The starting design is a 76-residue minibinder with three helices, set against an RNase H type-1 domain-containing protein from Polyporales. All structures and effects described here come from computer prediction rather than measurement, so real binding may differ.

Target sequence, possibly one domain of the protein: MLLSHLPNELPLAQPIPLNLGWWGDASTSFGIGIVVGPFWAAWSWAPGFVIGPKKDFDIGWAEAVAVELGLRLLLHQDMLRGSPQSSPKLLVRSDNAGVVTVVNKGRSRLRNTNAVLREIYLLLADHRICLTAEHIPSRLNVTDALSRGDVAGFLAGFPSATTQIRFSLPPHLASKLVSM

Starting design: NEEESALQRLARKFLEALREYQAETGQEEGLSDEELLEFAIKFFKEYFGQPDDDEFTPDQKRRLLRAFRRFVEEEQ

Modelled complex:
């Protein structure tokens, strides 16, 4: 039995991902927006904190932070309660292919992004979450307007996001972001 | 066509490192919580390539120990 042309009927013994309706996005000019199901949150960059291609923190780092914040939001809202899986598999959507790659790989060669992945993976391990990131085109990322501070545009375009959530940020983010 | 999640890969790499450590030191019995925590902190920092001066908070240490103890127990 050669594997070169085996049918796609080989069993995949993994559970189907739980789709919570999770997107995130970031902008260099304004901040971060996330949505998970009906819940959304947004932050602006703190005064004096600057990100960009020649800075210590770039857009890739910022979009990884958006993933961390979405994970913290869903845990804060206890959205995994009643899950039949002992190790739920979750799906997050991002329009940044680099972020999708590093989240799914679990490592980055960039030091500041690795620090974010460390926090993400501590949360995943503690809560037994298997996370998968999926790339989507930017025009399909519902949080794009939110990441730029356009809350009215976001709500008009995505009315199922009914409830804004504010929660305390961990120390490593609290000095960099201001809740909207 | 790999089905191993990144979390499962982290667990596998940790257990491989732990087994090597136990073989080298002759420690067939499991590690105490204090020993496991020290090993897990070192592994976690090396795996992510983090600066040496990042210290884990007590809460982070508790969560790390809980998760990595679970990895060891599930290997049994």
């Amino acid at each position: 039995m050669l594997l070169s042309h085996l049918p796609n009927e080989l069993p995949l013994a993994q559970p189907i991902p739980l789709n919570l309706g999770w997107w995130g996005d970031a902008s260099t000019s304004f901040g971060i927006g996330i949505v998970v199901g009906p819940f959304w949150a947004a932050w602006s960059w703190a005064p004096g904190f600057v990100i960009g291609p020649k800075k210590d923190f770039d857009i890739g780092w910022a979009e990884a932070v958006a993933v961390e914040l979405g994970l913290r939001l869903l845990l804060h809202q206890d959205m995994l309660r009643g899950s039949p899986q002992s190790s739920p598999k979750l799906l997050v959507r991002s329009d940044n292919a680099g972020v999708v790659t590093v989240v799914n790989k679990g490592r980055s060669r960039l030091r500041n992004t690795n620090a974010v992945l460390r926090e993400i993976y501590l949360l995943l391990a503690d809560h037994r979450i298997c996370l998968t990131a999926e790339h989507i085109p930017s025009r399909l990322n519902v949080t794009d307007a939110l990441s730029r501070g356009d809350v009215a545009g976001f709500l008009a375009g995505f009315p199922s996001a009914t409830t804004q959530i504010r929660f305390s940020l961990p120390p490593h983010l609290a000095s960099k972001l201001v809740s909207m | 066509n790999e089905e191993e999640s990144a979390l499962q890969r982290l667990a596998r790499k940790f257990l491989e490192a732990l087994r090597e450590y136990q073989a080298e030191t002759g420690q067939e019995e499991g590690l105490s919580d204090e020993e496991l925590l020290e090993f897990a902190i070192k592994f976690f920092k090396e795996y992510f390539g983090q600066p040496d001066d990042d210290e884990f908070t007590p809460d982070q240490k508790r969560r790390l120990l809980r998760a990595f103890r679970r990895f060891v127990e599930e290997e049994q």

The binder gathers around one target helix. Its Ala6, Leu7, Phe44, Phe48, Leu64 and Ala67 cover a patch formed by target Arg118, Tyr121, Leu122, Leu124 and Ala125. Binder Asp54, Arg66 and Glu74 form salt bridges with target Arg118, Asp126 and Arg128, respectively.

Each candidate is built on the working design, meaning the best so far. Residues belong to the binder unless marked as the target's.

## Candidate 1

When it comes to Leu7 to Tyr, Ala67 to His and Arg70 to Leu, predicted binding gets far worse. All three original residues touch target Ala125, and the candidate has no reliable placement. Larger side chains at 7 and 67 may crowd this spot, while leucine cannot replace the hydrogen bond from Arg70 to the target backbone.

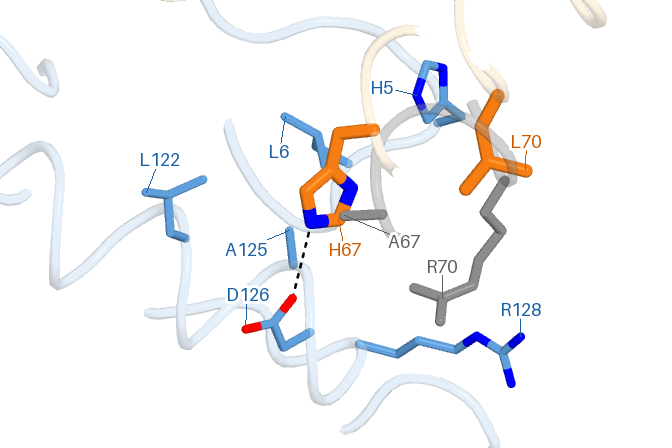
Ala67 to His and Arg70 to Leu near target Ala125, Asp126 and Arg128, with old side chains gray, new ones orange and target residues blue. These views use one predicted model apiece and draw its polar contacts as dashes; the text counts only contacts that most of the models share.

## Candidate 2

Placed in the working design, Phe48 to Trp and Arg70 to Trp seem unfavorable to predicted binding. Phe48 originally rests against target Arg118 and Tyr121, and Arg70 against target Arg128. The bulky indoles may fit poorly, but their positions are too uncertain to tell.

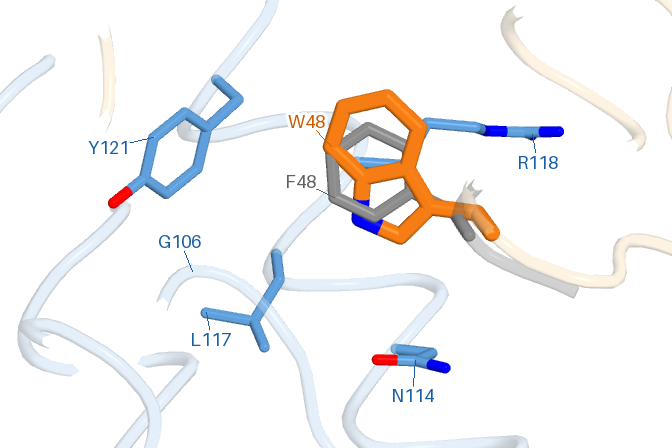
Phe48 to Trp, overlaid on the earlier pose, near target Arg118 and Tyr121.

## Candidate 3

Versus the working design, Gln60 to His with Ala67 to Gly is predicted to bind about equally well. Histidine keeps the hydrogen bond to target Glu119 and the packing against target Leu122, which may explain the tie. Glycine gives up most of the contact with target Ala125. Neither swap is kept.

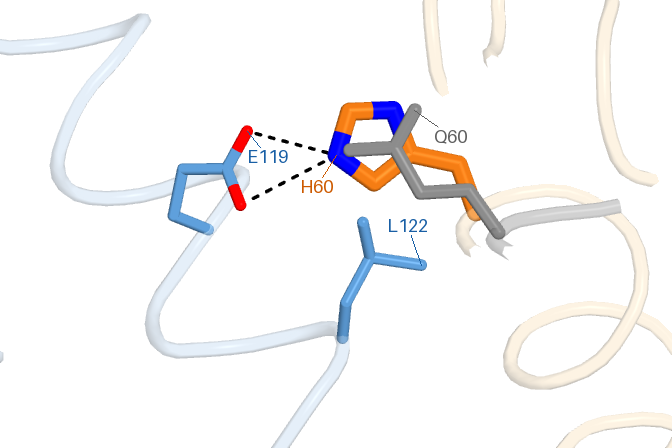
Gln60 to His beside target Glu119 and Leu122.

## Candidate 4

With Gln50 to Met, Gln60 to Arg and Glu74 to Asp, the expected affinity trails that of the working design. Arg60 turns a hydrogen bond with target Glu119 into a salt bridge, and Asp74 retains the bridge to target Arg128. Met50 still lies against target Arg118 but loses the hydrogen bond to the backbone of target Asn114, a possible source of the decline.

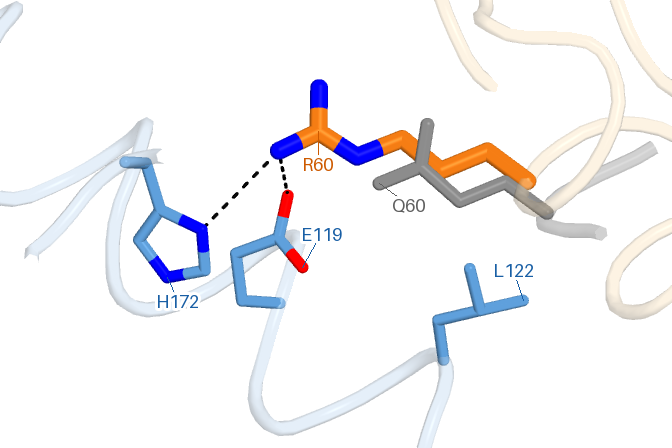
Gln60 to Arg near target Glu119, Leu122 and His172.

## Candidate 5

After Phe56 to Lys, Arg63 to Lys and Arg70 to Phe, modelled engagement with the target fades sharply. No dependable pose emerges. Arg63 had leaned on target Leu122 and Asp126, while Phe56 only grazed target Arg118. Losing the Arg70 hydrogen bond may again contribute.

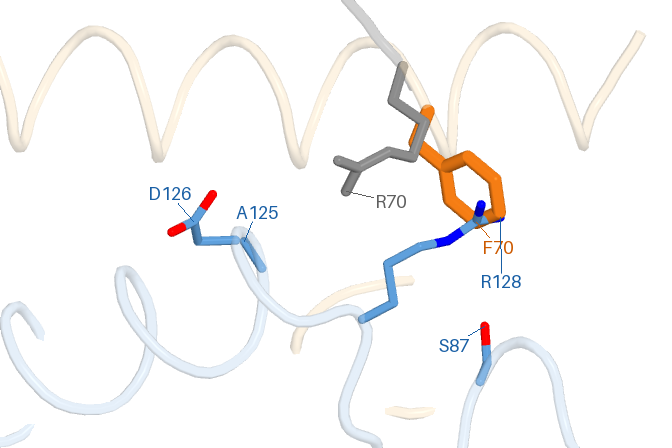
Arg70 to Phe, overlaid on the earlier pose, near target Ala125, Asp126 and Arg128.

## Candidate 6

For Glu3 to Lys, Arg63 to Asp and Phe71 to Gln, computed affinity comes out far behind the working design. Glu3 and Phe71 had little contact to lose. Aspartate at 63 would put a negative charge by target Asp126, so repulsion is plausible, though the new arrangement is unresolved.

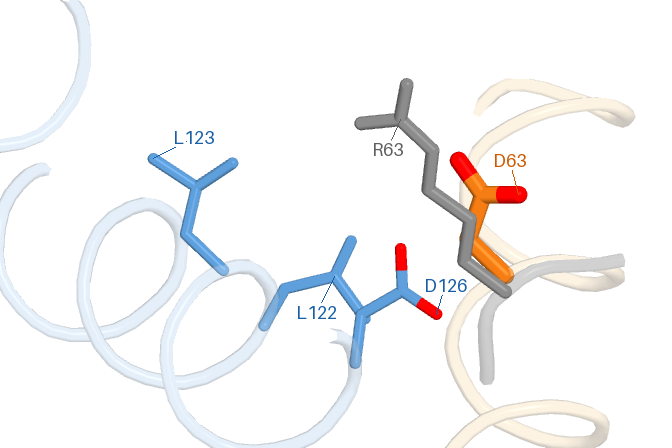
Arg63 to Asp, overlaid on the earlier pose, near target Leu122 and Asp126.

## Candidate 7

With Leu7 to Phe, Tyr47 to Arg and Leu64 to Glu, predicted binding gets much worse. The binder cannot be placed with confidence. Glutamate may bury a charge where Leu64 met target Leu122, and arginine at 47 may repel target Arg107, with which Tyr47 shared a backbone hydrogen bond.

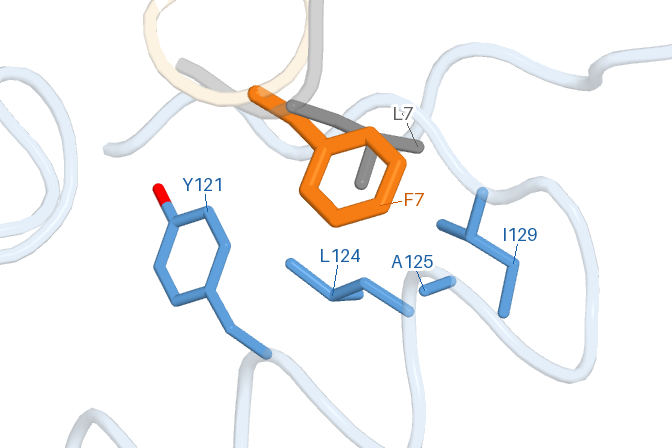
Leu7 to Phe, overlaid on the earlier pose, near target Leu124 and Ala125.

## Candidate 8

Together, Leu7 to Ala and Gln50 to Lys seem strongly unfavorable to modelled binding. Alanine is probably too short to cover target Leu124 and Ala125 as leucine does, and lysine would bring a positive charge near target Arg118. Without a trustworthy pose, both remain inferences.

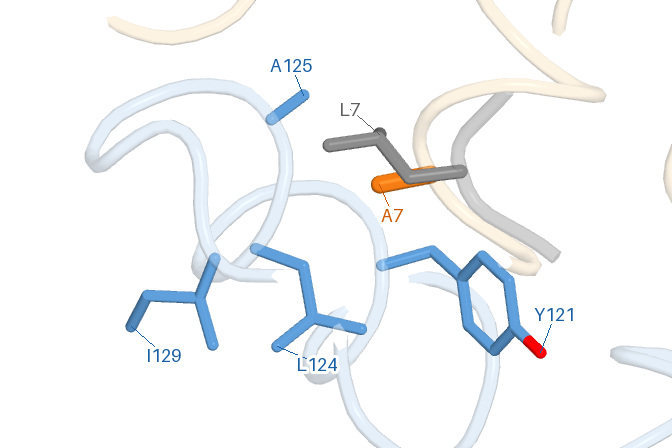
Leu7 to Ala near target Tyr121, Leu124, Ala125 and Ile129.

## Candidate 9

Versus the working design, Glu3 to Leu with Leu7 to Trp is expected to bind about as well. Position 3 loses only a faint touch on target Gln14. Tryptophan stays against target Ala125 but no longer covers target Leu124, suggesting room for a large ring with little reward. The swaps are dropped.

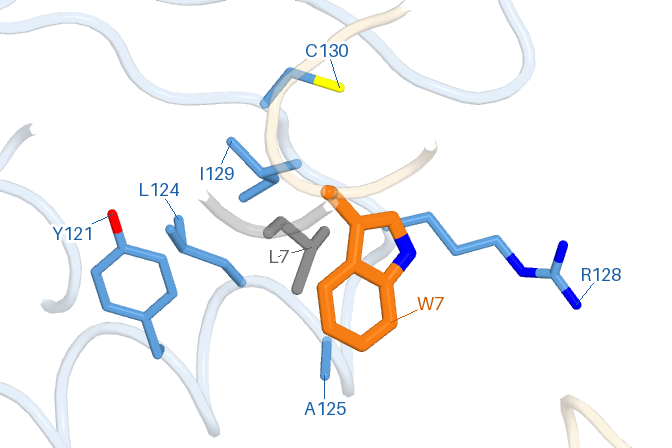
Leu7 to Trp near target Leu124, Ala125 and Arg128.

## Candidate 10

The predicted affinity conferred by Glu3 to Gln, Leu7 to Phe and Phe71 to Ile roughly equals that of the working design. Phe7 keeps contact with target Ala125, while positions 3 and 71 remain marginal. Since phenylalanine is tolerated here, the other two swaps are likelier causes of the drop in candidate 7. Nothing is carried forward.

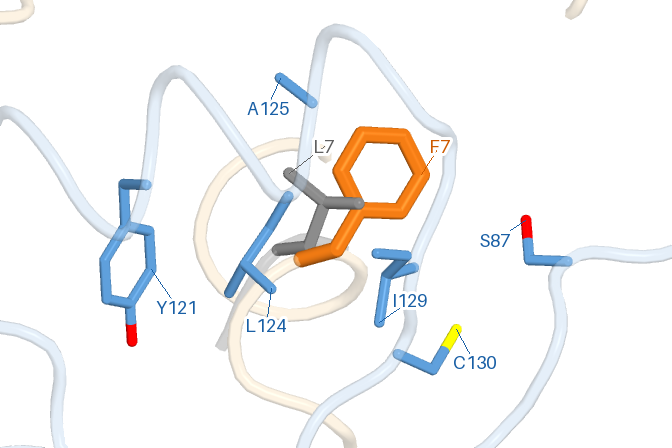
Leu7 to Phe near target Tyr121, Leu124 and Ala125.

## Candidate 11

With Arg63 to Lys, Ala67 to Ile and Arg70 to Tyr, engagement with the target is predicted to fade. The original residues line the third helix, facing target Leu122, Ala125, Asp126 and Arg128. Their replacements have no clear placement, but branched isoleucine may crowd that surface, and tyrosine may miss the Arg70 hydrogen bond.

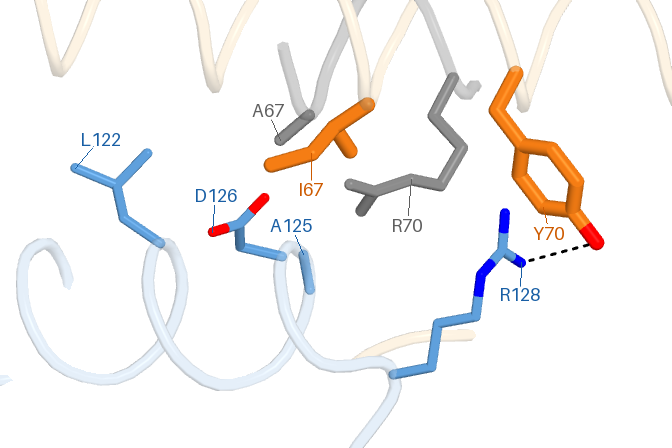
Arg70 to Tyr and Ala67 to Ile near target Ala125, Asp126 and Arg128.

## Candidate 12

For Tyr21 to Asp and Gln27 to Ser, computed affinity comes out about even with the working design. Neither position holds a lasting contact with the target before or after, which fits the result. The working design is unchanged.

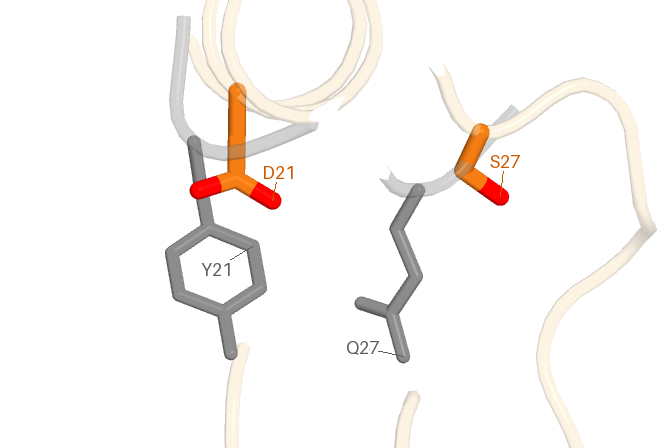
Tyr21 to Asp and Gln27 to Ser, with no target residue near enough to draw.

## Candidate 13

When it comes to Arg9 to Trp and Tyr47 to Asp, expected binding gets far worse. Arg9 only brushed target Asn104 and Lys105, and the Tyr47 hydrogen bond with target Arg107 involved backbone. These contacts do not readily explain the loss, and the candidate yields no convincing pose.

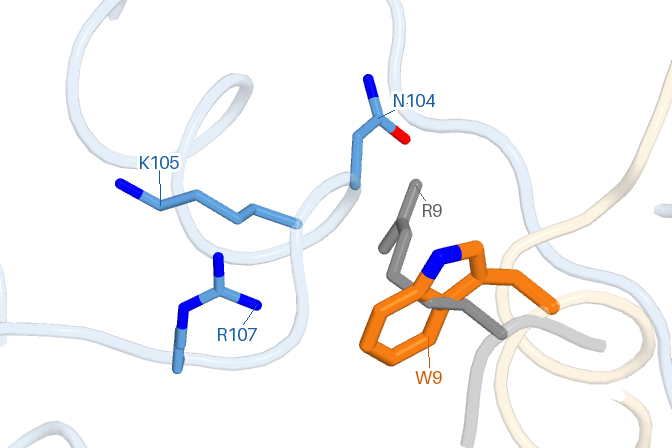
Arg9 to Trp near target Asn104, Lys105 and Arg107.

## Candidate 14

In the working design, Phe48 to Met and Pro51 to Ile seem inconsequential for predicted binding. Position 48 trades target Arg118 and Tyr121 for target Gly106 and Leu117, while position 51 lets go of target Arg111. Flexible methionine apparently finds substitute packing. Neither swap is retained.

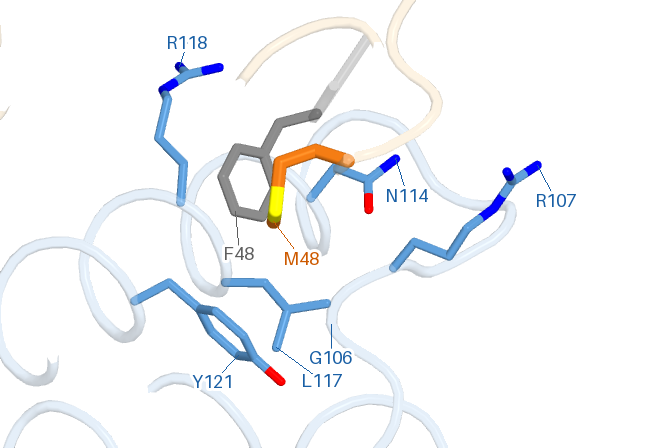
Phe48 to Met among target Gly106, Leu117, Arg118 and Tyr121.

## Candidate 15

Versus the working design, the combination of Phe48 to Met, Gln50 to Leu and Pro51 to Ile is predicted to bind worse. Only Leu50 separates it from candidate 14, which implicates that swap in this background. The pose is uncertain, but a leucine side chain cannot hydrogen-bond to target Asn114, echoing candidate 4.

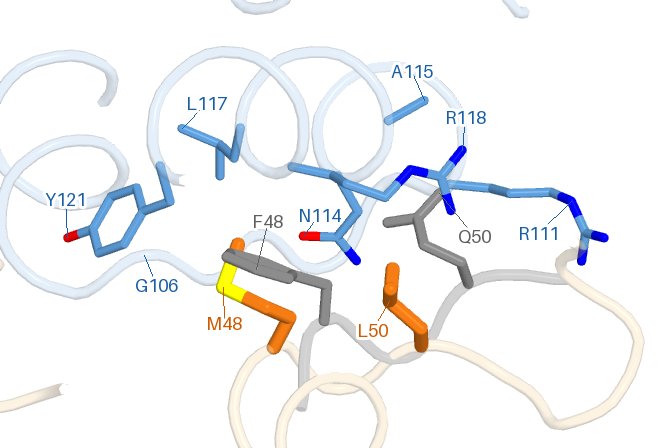
Phe48 to Met and Gln50 to Leu near target Asn114, Leu117 and Arg118.

## Candidate 16

The modelled affinity conferred by Ser5 to Arg, Ala6 to Glu and Asp54 to Glu trails the working design by a wide margin. Ser5 and Ala6 had nestled against target Cys130 and Tyr121, where long, charged side chains may not fit. The new geometry is too doubtful to say whether Glu54 keeps the salt bridge to target Arg118.

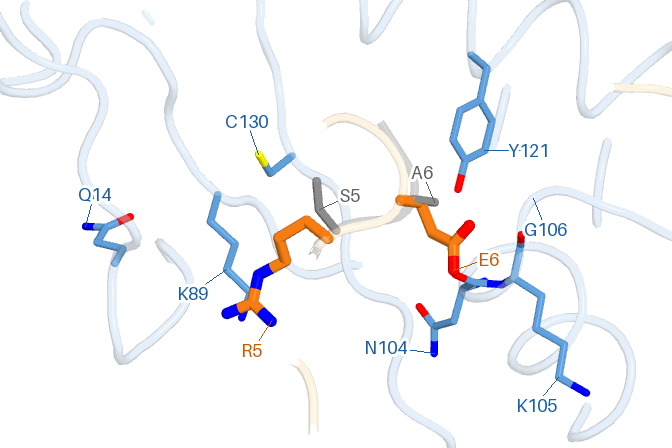
Ala6 to Glu and Ser5 to Arg near target Tyr121 and Cys130.

## Candidate 17

With Phe44 to Trp, Gln60 to Val and Arg66 to Glu, predicted engagement with the target intensifies greatly. Trp44 keeps the contacts with target Arg118 and Leu122 and also reaches target Tyr121. Val60 stays on target Leu122 without the old hydrogen bond, and Glu66 loses the salt bridge to target Asp126.

Elsewhere, Leu10 meets target Tyr121, and Ala6 and Tyr47 gain hydrogen bonds to the backbones of target Leu131 and Lys105. The Asp54 salt bridge and Ala67 packing disappear. Broader nonpolar packing and the new hydrogen bonds plausibly outweigh the losses, though no swap can be credited alone. All three enter the working design.

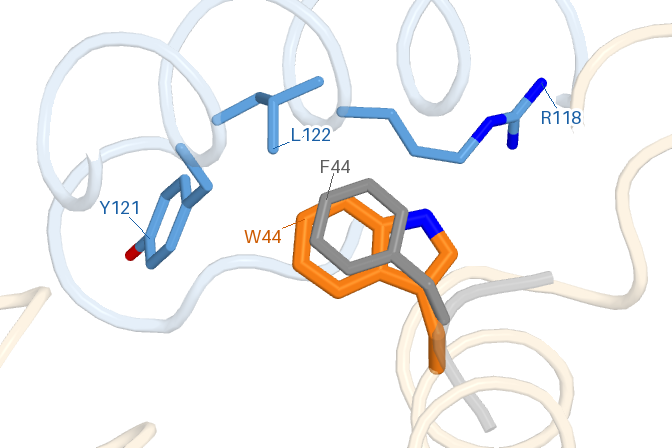
Phe44 to Trp beside target Arg118, Tyr121 and Leu122.

## Candidate 18

For Glu46 to Lys and Glu75 to Ala, computed affinity comes out ahead of the new working design. Position 46 goes from grazing target Arg107 to sharing a backbone hydrogen bond with it, and position 75, previously free, just reaches target Glu9.

The binder also shifts, bringing Leu7 and Gln8 onto target Leu12, while Tyr47 leaves target Gly106 and Phe48 leaves target Leu117. The gain may owe more to this repositioning than to either side chain's own contacts. Both swaps are kept.

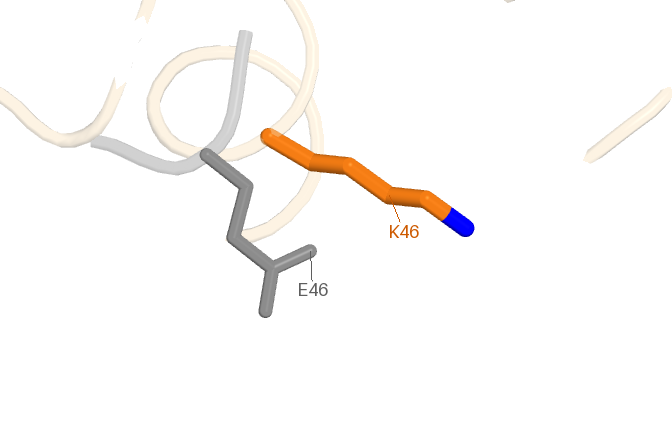
Glu46 to Lys, with no target residue near enough to draw.

## The resulting design

Candidate 18 is the best overall, with a confidently modelled interface and far better predicted binding than the start. It carries Phe44 to Trp, Glu46 to Lys, Gln60 to Val, Arg66 to Glu and Glu75 to Ala.

Final sequence: NEEESALQRLARKFLEALREYQAETGQEEGLSDEELLEFAIKFWKKYFGQPDDDEFTPDVKRRLLEAFRRFVEEAQ

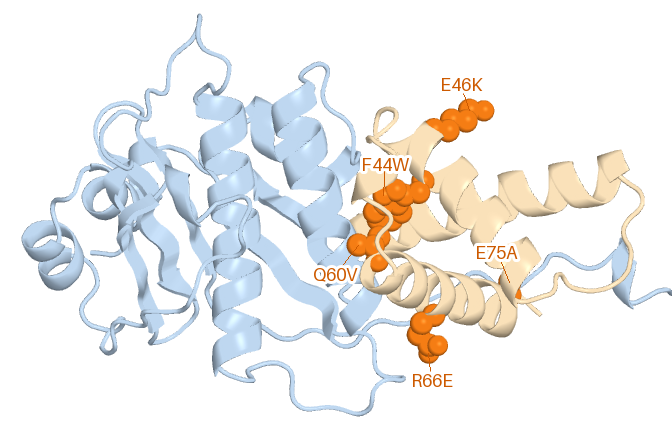
The final complex, with the target pale blue, the binder pale orange and side chains that differ from the start as orange spheres.

The predictions favor broad nonpolar cover of the target helix from Arg118 to Ala125. The best design supplies it with a large aromatic at 44 and hydrophobic side chains at 7, 10, 48, 60 and 64. Small Ala6 lies against target Tyr121 and pairs its backbone with target Leu131, while the first and third helices extend onto the target loop around Pro11 and Leu12.

At the rim, the favored design pairs Asp52, Glu55 and Glu74 with target Arg111, Arg118 and Arg128, and Arg63 with target Asp126. Lys46 and Tyr47 hydrogen-bond to the target around Arg107. The salt bridge from position 66 appears dispensable.

The predictions argue against acids at 6, 47, 63 and 64, alanine at 7, and nonpolar or aromatic replacements for Arg70. In the starting pose they also favor keeping Gln50. These warnings come from combined swaps, so each is tentative for any single position.